The binder covered a strongly basic patch on the target, a DUF7344 domain-containing protein. A row of arginines lines one helix, and beside it lie a small hydrophobic pocket and an exposed strand end. Every structure and every effect on binding reported here came from a prediction model; nothing was measured in a laboratory.

Target, DUF7344 domain-containing protein: MTQPTQDGTRPYLGKEHLTESEYHGVLAAERRRITLRILAELTETVELNDLATIVSKREDKGVDPEHIALTLHHTHLPKMSDIGVINYDPDTTRVELHP

Starting binder, a 72-residue minibinder: NDDDDDAIEILELLIIIFQEIMEEKGPSKKFLKQIRKASKTARNAIKNRKRDRELRREIIRKFLRMIKKIKN

Two binder helices made the modelled interface. Along helix 1, acidic residues faced basic ones on the target: Asp6 paired with Lys79, Glu9 with Arg32, Glu20 with Arg33 and Arg37, and Glu24 with Arg37. Between them, Ile10 and Leu14 sat against Val85, with Ile10 also reaching Ile83, while Leu13 and Ile17 lay along the arginine helix around Leu36. From helix 3, Ile60 and Leu64 covered Val85, Leu64 extended to Leu97 and His98, and Lys68 and Lys71 hydrogen-bonded to target backbone. Helix 2 faced away from the target. Each mutant below was compared with the parent sequence, meaning the best design at that point.

## Mutant 1: A7I, Q34E, I60M, L64V

This mutant combined A7I, Q34E, I60M and L64V, and it was predicted to impair binding. In the parent sequence, Ile60 and Leu64 both packed against target Val85, Ala7 made only slight contact with Ile83, and Gln34 had no lasting contact. The model found no reliable placement for the mutant, so its new contacts cannot be read. One possible reason is that the shorter Val64 filled the space near Val85 and Leu97 less well, but the four edits were not separated. The parent sequence stayed as it was.

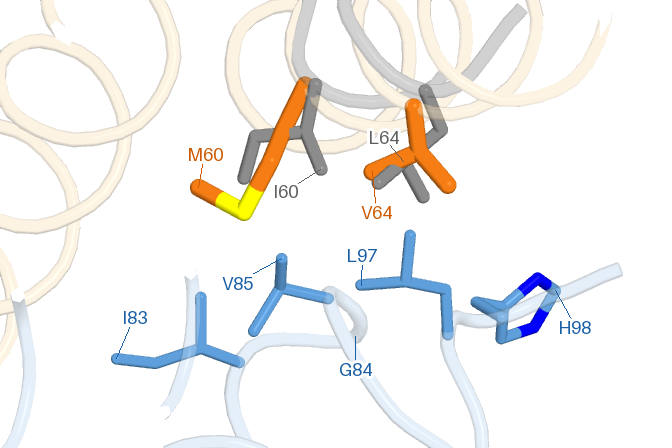
Close-up of L64V and I60M, with old side chains in gray, new ones in orange, and target Ile83, Gly84, Val85, Leu97 and His98 in blue. Only one of the repeated predictions is pictured each time, with dashes for its possible hydrogen bonds; the description keeps to bonds found in a majority of the models.

## Mutant 2: I10Y, L14V, E20K, K68I

With I10Y, L14V, E20K and K68I together, predicted affinity fell by a large margin. The original Ile10 and Leu14 packed on target Val85, Glu20 formed salt bridges with Arg33 and Arg37, and Lys68 hydrogen-bonded to the backbone of His98. No trustworthy pose came back. E20K probably contributed, since it set a positive charge facing two arginines, though the group cannot be divided. The parent sequence was kept.

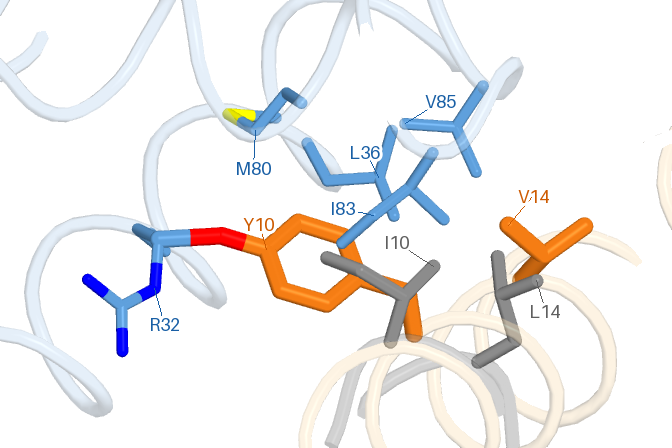
Close-up of I10Y and L14V beside target Arg32, Leu36, Met80, Ile83 and Val85.

## Mutant 3: R57Y

The single edit R57Y left predicted affinity essentially unchanged. Arg57 had hydrogen-bonded through its side chain to the backbone of target Asp82; Tyr57 packed on Ile83 instead, while binder Leu64 lost its contact with His98. A plausible reading is that the new hydrophobic contact roughly paid for the lost polar one. With no gain, the edit was not carried forward.

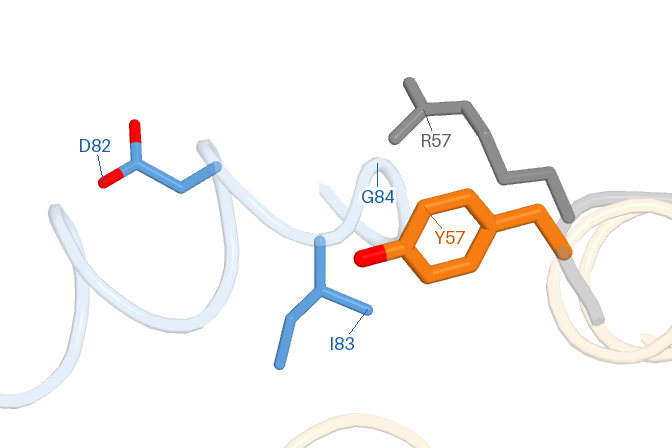
Close-up of R57Y beside target Asp82, Ile83 and Gly84.

## Mutant 4: E24Y

E24Y, also made alone, was predicted to impair binding. Glu24 had held a salt bridge with target Arg37, whereas Tyr24 found no steady partner. Binder Ile21 also lost its packing on Arg37, and Leu64 and Ile67 lost contacts with His98 and Ala40. A new salt bridge between binder Arg53 and target Asp82 did not make up for this. The likely cause is the loss of a negative charge opposite an arginine. Glu24 remained in the parent sequence.

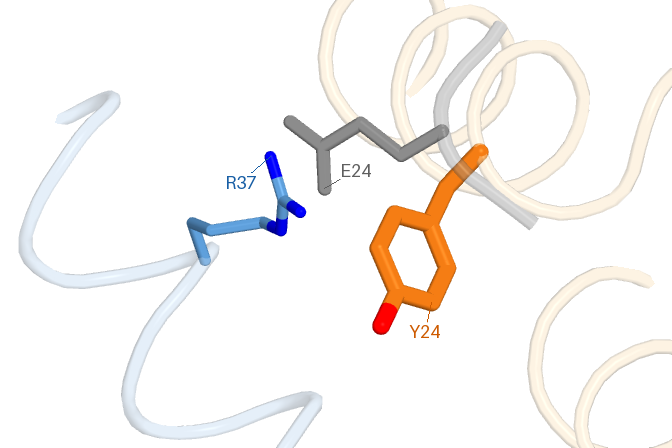
Close-up of E24Y beside target Arg37.

## Mutant 5: E9A, L13K

The pair E9A and L13K was predicted to diminish binding greatly. Glu9 had been salt-bridged to target Arg32, and Leu13 had packed on Arg32, Arg33 and Leu36. The mutant's placement was too uncertain to show replacement contacts. Both edits made the binder more positive beside arginines, so charge repulsion is a reasonable inference, with no way to apportion the damage. The parent sequence did not change.

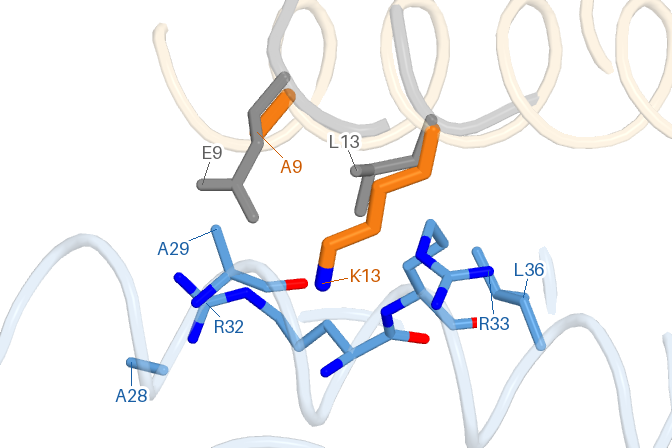
Close-up of L13K and E9A, the mutant laid onto the earlier design's pose, beside target Ala28, Ala29, Arg32, Arg33 and Leu36.

## Mutant 6: A7M, E9W

A7M and E9W were introduced together, and predicted affinity dropped sharply. Ala7 had only grazed target Ile83, while Glu9 again supplied the salt bridge to Arg32. The model could not settle the mutant on the target. Tryptophan is large and uncharged, so it could not replace that ionic pairing, which may explain part of the loss; the effect of Met7 remains unknown. Neither edit was retained.

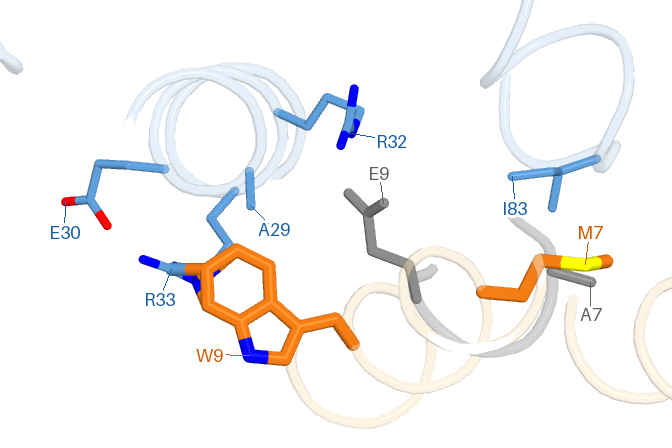
Close-up of E9W and A7M beside target Ala29, Glu30, Arg32, Arg33 and Ile83.

## Mutant 7: E20M, E24Q

Changing two acidic residues at once, E20M and E24Q, was predicted to impair binding severely. Glu20 had bridged target Arg33 and Arg37, and Glu24 had bridged Arg37. No dependable pose emerged. Both replacements are neutral, so the probable reason is that the arginines lost their charge partners, although the share of each edit is unresolved. Both glutamates stayed.

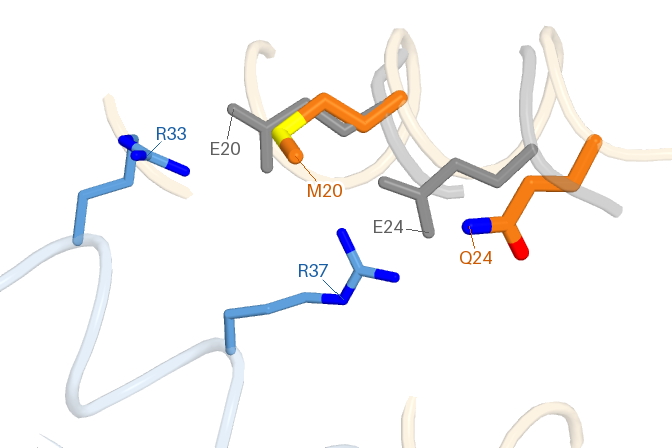
Close-up of E20M and E24Q, the mutant laid onto the earlier design's pose, beside target Arg33 and Arg37.

## Mutant 8: K71A

K71A, a lone edit near the end of helix 3, was predicted to improve binding. Lys71 had packed on target Ala40, Leu42 and Thr43 and hydrogen-bonded to the backbone of Leu42; Ala71 kept only a light touch on Ala40. Elsewhere, binder Arg61 gained packing and a hydrogen bond with His98, while Ile67 lost its firm packing on Ala40 and binder Asp3 came near the like-charged Asp82. The contacts do not fully explain the gain, though the small side chain may simply have suited small Ala40. K71A entered the parent sequence.

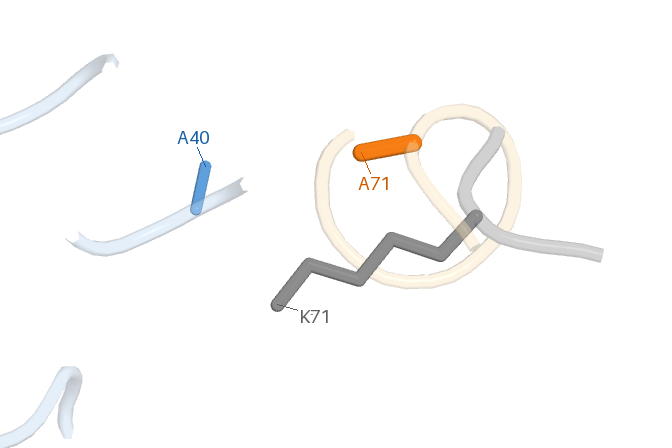
Close-up of K71A, the old binder laid onto the new pose, beside target Ala40.

## Mutant 9: K25R, R61L

Built on that new parent sequence, K25R and R61L together were predicted to boost binding further. Residue 25 had no steady target contact before or after. Arg61 had packed on and hydrogen-bonded to target His98; Leu61 kept the packing without the hydrogen bond. Arg57 also lost its hydrogen bond to the backbone of Asp82. Perhaps an uncharged, hydrophobic side chain suited the face of His98 better, but the two edits were never tested apart. Both were carried forward.

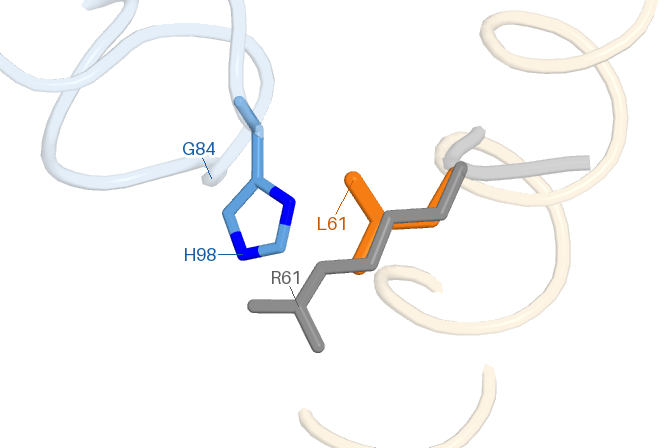
Close-up of R61L beside target Gly84 and His98.

## Mutant 10: L13V, I21V, L61A, I67V

L13V, I21V, L61A and I67V were combined, and predicted affinity fell heavily. In the parent sequence, Leu13 packed on target Arg32, Arg33 and Leu36, Ile21 on Arg37, and Leu61 on His98, while Ile67 lightly met Ala40. The mutant gave no clear pose. All four edits shortened hydrophobic side chains, so lost packing is the natural suspicion, without showing which position mattered most. The parent sequence was unaltered.

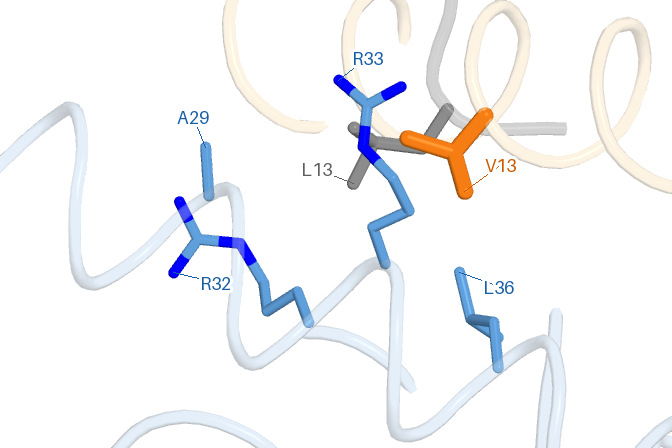
Close-up of L13V beside target Ala29, Arg32, Arg33 and Leu36.

## Mutant 11: E9T, R57S

The combination of E9T and R57S was predicted to diminish binding by a wide margin. Here the new contacts could be read: Thr9 made only slight contact with target Arg32, where Glu9 had formed a salt bridge, and Ser57 lost the light contacts Arg57 had made with Ile83, Gly84 and His98. Threonine carries no charge to offer Arg32, which probably hurt, though R57S may have added to the loss. Glu9 and Arg57 were kept.

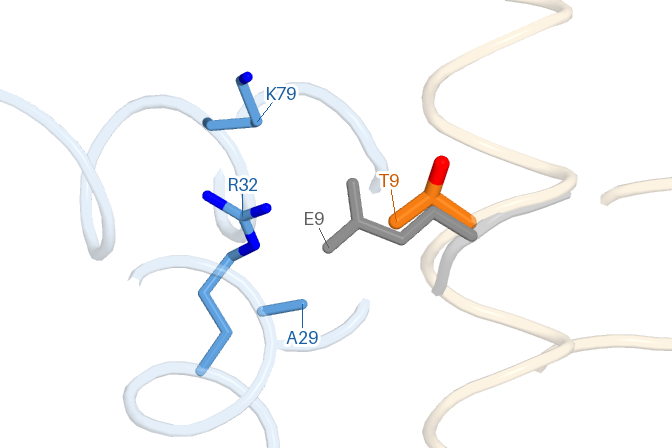
Close-up of E9T beside target Ala29, Arg32 and Lys79.

## Mutant 12: E20M, E24A

E20M returned, this time with E24A, and the pair was predicted to impair binding strongly. The contacts at stake were again the salt bridges from Glu20 to target Arg33 and Arg37 and from Glu24 to Arg37. The model gave no firm placement. As neither methionine nor alanine can pair with an arginine's charge, the loss of both acids is the likeliest explanation. The parent sequence kept them.

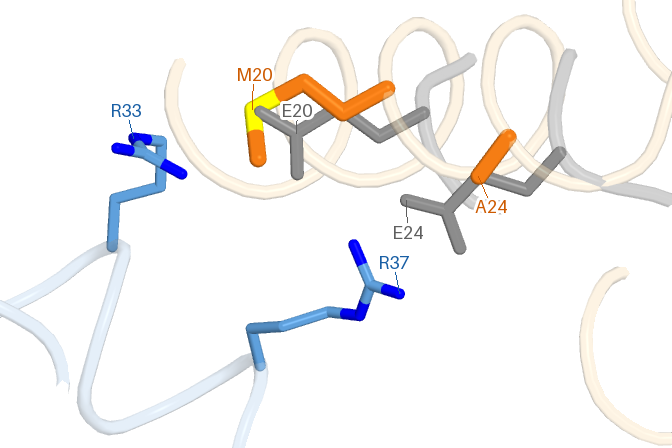
Close-up of E20M and E24A, the mutant laid onto the earlier design's pose, beside target Arg33 and Arg37.

## Mutant 13: L14M, E24W, R57L, L61N

For L14M, E24W, R57L and L61N, made as a group, predicted affinity was far lower. Leu14 had packed on target Val85, Glu24 had bridged Arg37, Arg57 had made light contacts around Ile83, and Leu61 had packed on His98. No convincing pose was obtained. Removing the charge at position 24 may have contributed, in line with the lone E24Y edit, but the other three changes cannot be excluded. None was adopted.

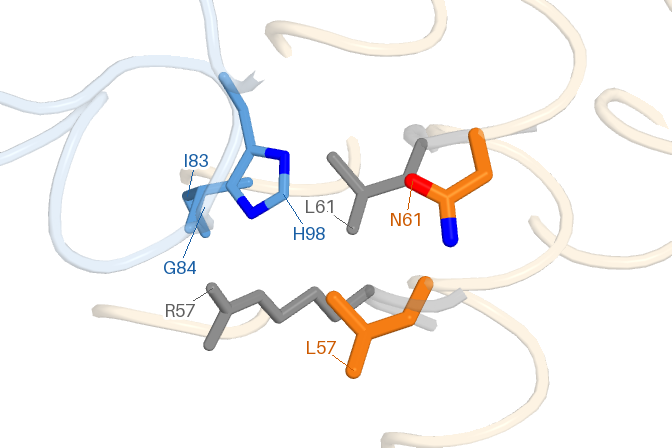
Close-up of R57L and L61N, the mutant laid onto the earlier design's pose, beside target Ile83, Gly84 and His98.

## Mutant 14: I10T, L32I, I35T, I60M

The set I10T, L32I, I35T and I60M was predicted to boost binding by a large margin. Thr10 kept the packing on target Ile83 and Val85 but gave up Met80, while Met60 held Val85 and added Gly84. Ile32 and Thr35, on helix 2, touched nothing on the target, as before, and binder Ile16 lost its packing on Arg33. The longer, flexible methionine may have helped cover Gly84, yet these modest contact changes do not account for so large a gain. All four edits joined the parent sequence.

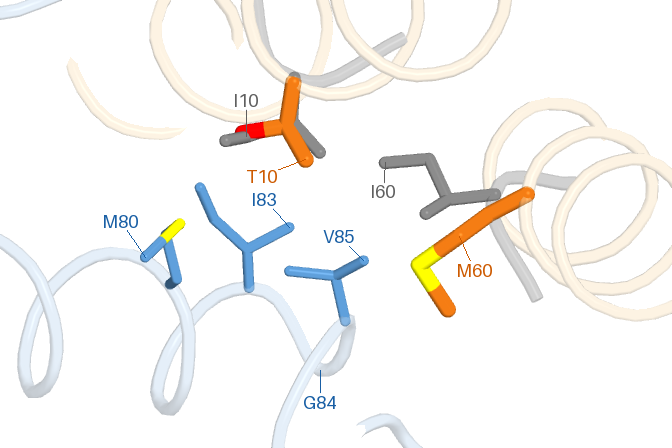
Close-up of I10T and I60M beside target Met80, Ile83, Gly84 and Val85.

## Mutant 15: K68E

K68E, tested alone, was predicted to impair binding greatly. Lys68 had packed on target Leu97 and hydrogen-bonded through its side chain to the backbone of His98 and Pro99. With glutamate there, the model no longer placed the binder reliably. The reversal from positive to negative charge is the probable cause, as it would disrupt those hydrogen bonds. Lys68 stayed in the parent sequence.

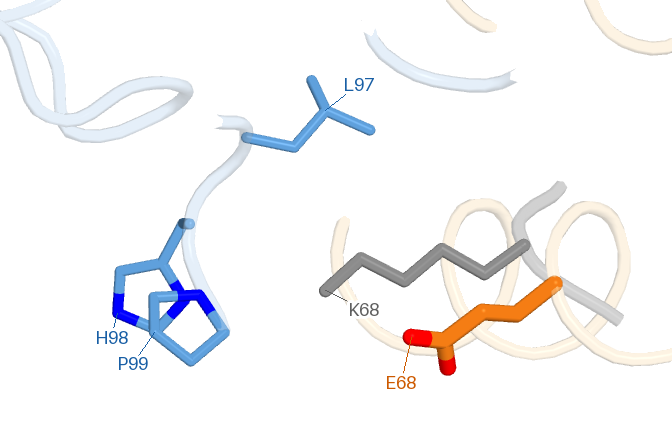
Close-up of K68E, the mutant laid onto the earlier design's pose, beside target Leu97, His98 and Pro99.

## Mutant 16: E9P, T10K, L13Q, L64I

E9P, T10K, L13Q and L64I were made together, and predicted affinity collapsed. Before the change, Glu9 bridged target Arg32, Thr10 packed on Ile83 and Val85, Leu13 packed on Arg32, Arg33 and Leu36, and Leu64 packed on Val85 and Leu97. The mutant had no dependable pose. Losing the negative charge at position 9 while adding a positive one at position 10 probably suited this basic surface poorly, though the individual effects remain mixed. The parent sequence was retained.

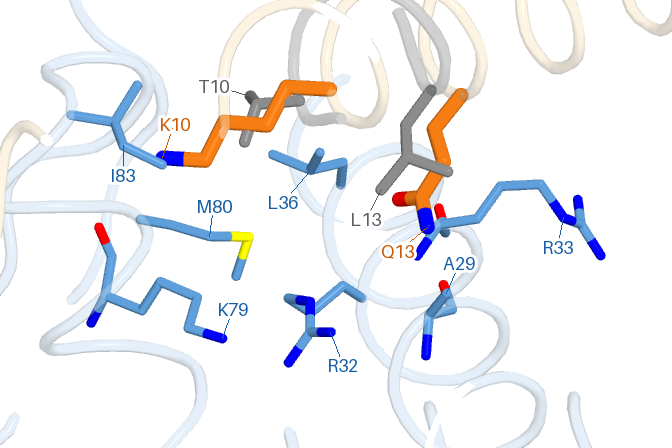
Close-up of L13Q and T10K, the mutant laid onto the earlier design's pose, beside target Ala29, Arg32, Arg33, Leu36, Lys79, Met80 and Ile83.

## The best design and what the target wants

The best design overall was mutant 14, which carried I10T, K25R, L32I, I35T, I60M, R61L and K71A. Its predicted affinity was far above that of the starting binder.

Final binder: NDDDDDAIETLELLIIIFQEIMEERGPSKKFIKQTRKASKTARNAIKNRKRDRELRREIMLKFLRMIKKIAN

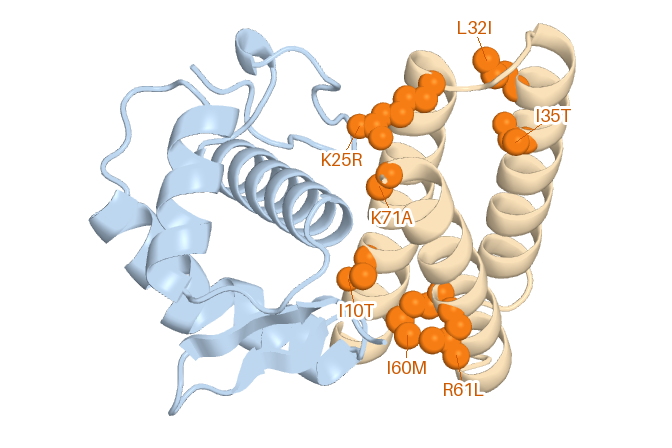
The whole final complex, with the target in pale blue, the binder in pale orange, and side chains that differ from the start shown as orange spheres.

The predictions favored an acidic stripe on helix 1 facing the target's arginines. Glu24 had the clearest support, because E24Y alone weakened predicted binding. Every mutant that replaced Glu9 or Glu20 fared far worse, but always alongside other edits. Asp6, paired with target Lys79, was never varied.

Between those acids, the predictions favored keeping leucine at positions 13 and 14, against Leu36 and Val85; all replacements there sat in losing groups. Position 10 accepted threonine in the best design, while tyrosine and lysine appeared only in mutants that lost.

On helix 3, Lys68 looked essential at the strand end, since K68E alone was very costly. Leu64 was best left alone, with the caution that its variants were never isolated. Leu61 suited His98 in a winning pair, and alanine at position 71 helped by itself. Met60 occurred in both a losing and a strongly winning group, so its value seemed to depend on its companions. Position 57 tolerated tyrosine without gain.

The main things to avoid, then, were neutral or basic side chains opposite the arginines, an acid in place of Lys68, and several simultaneous cuts to the hydrophobic contacts.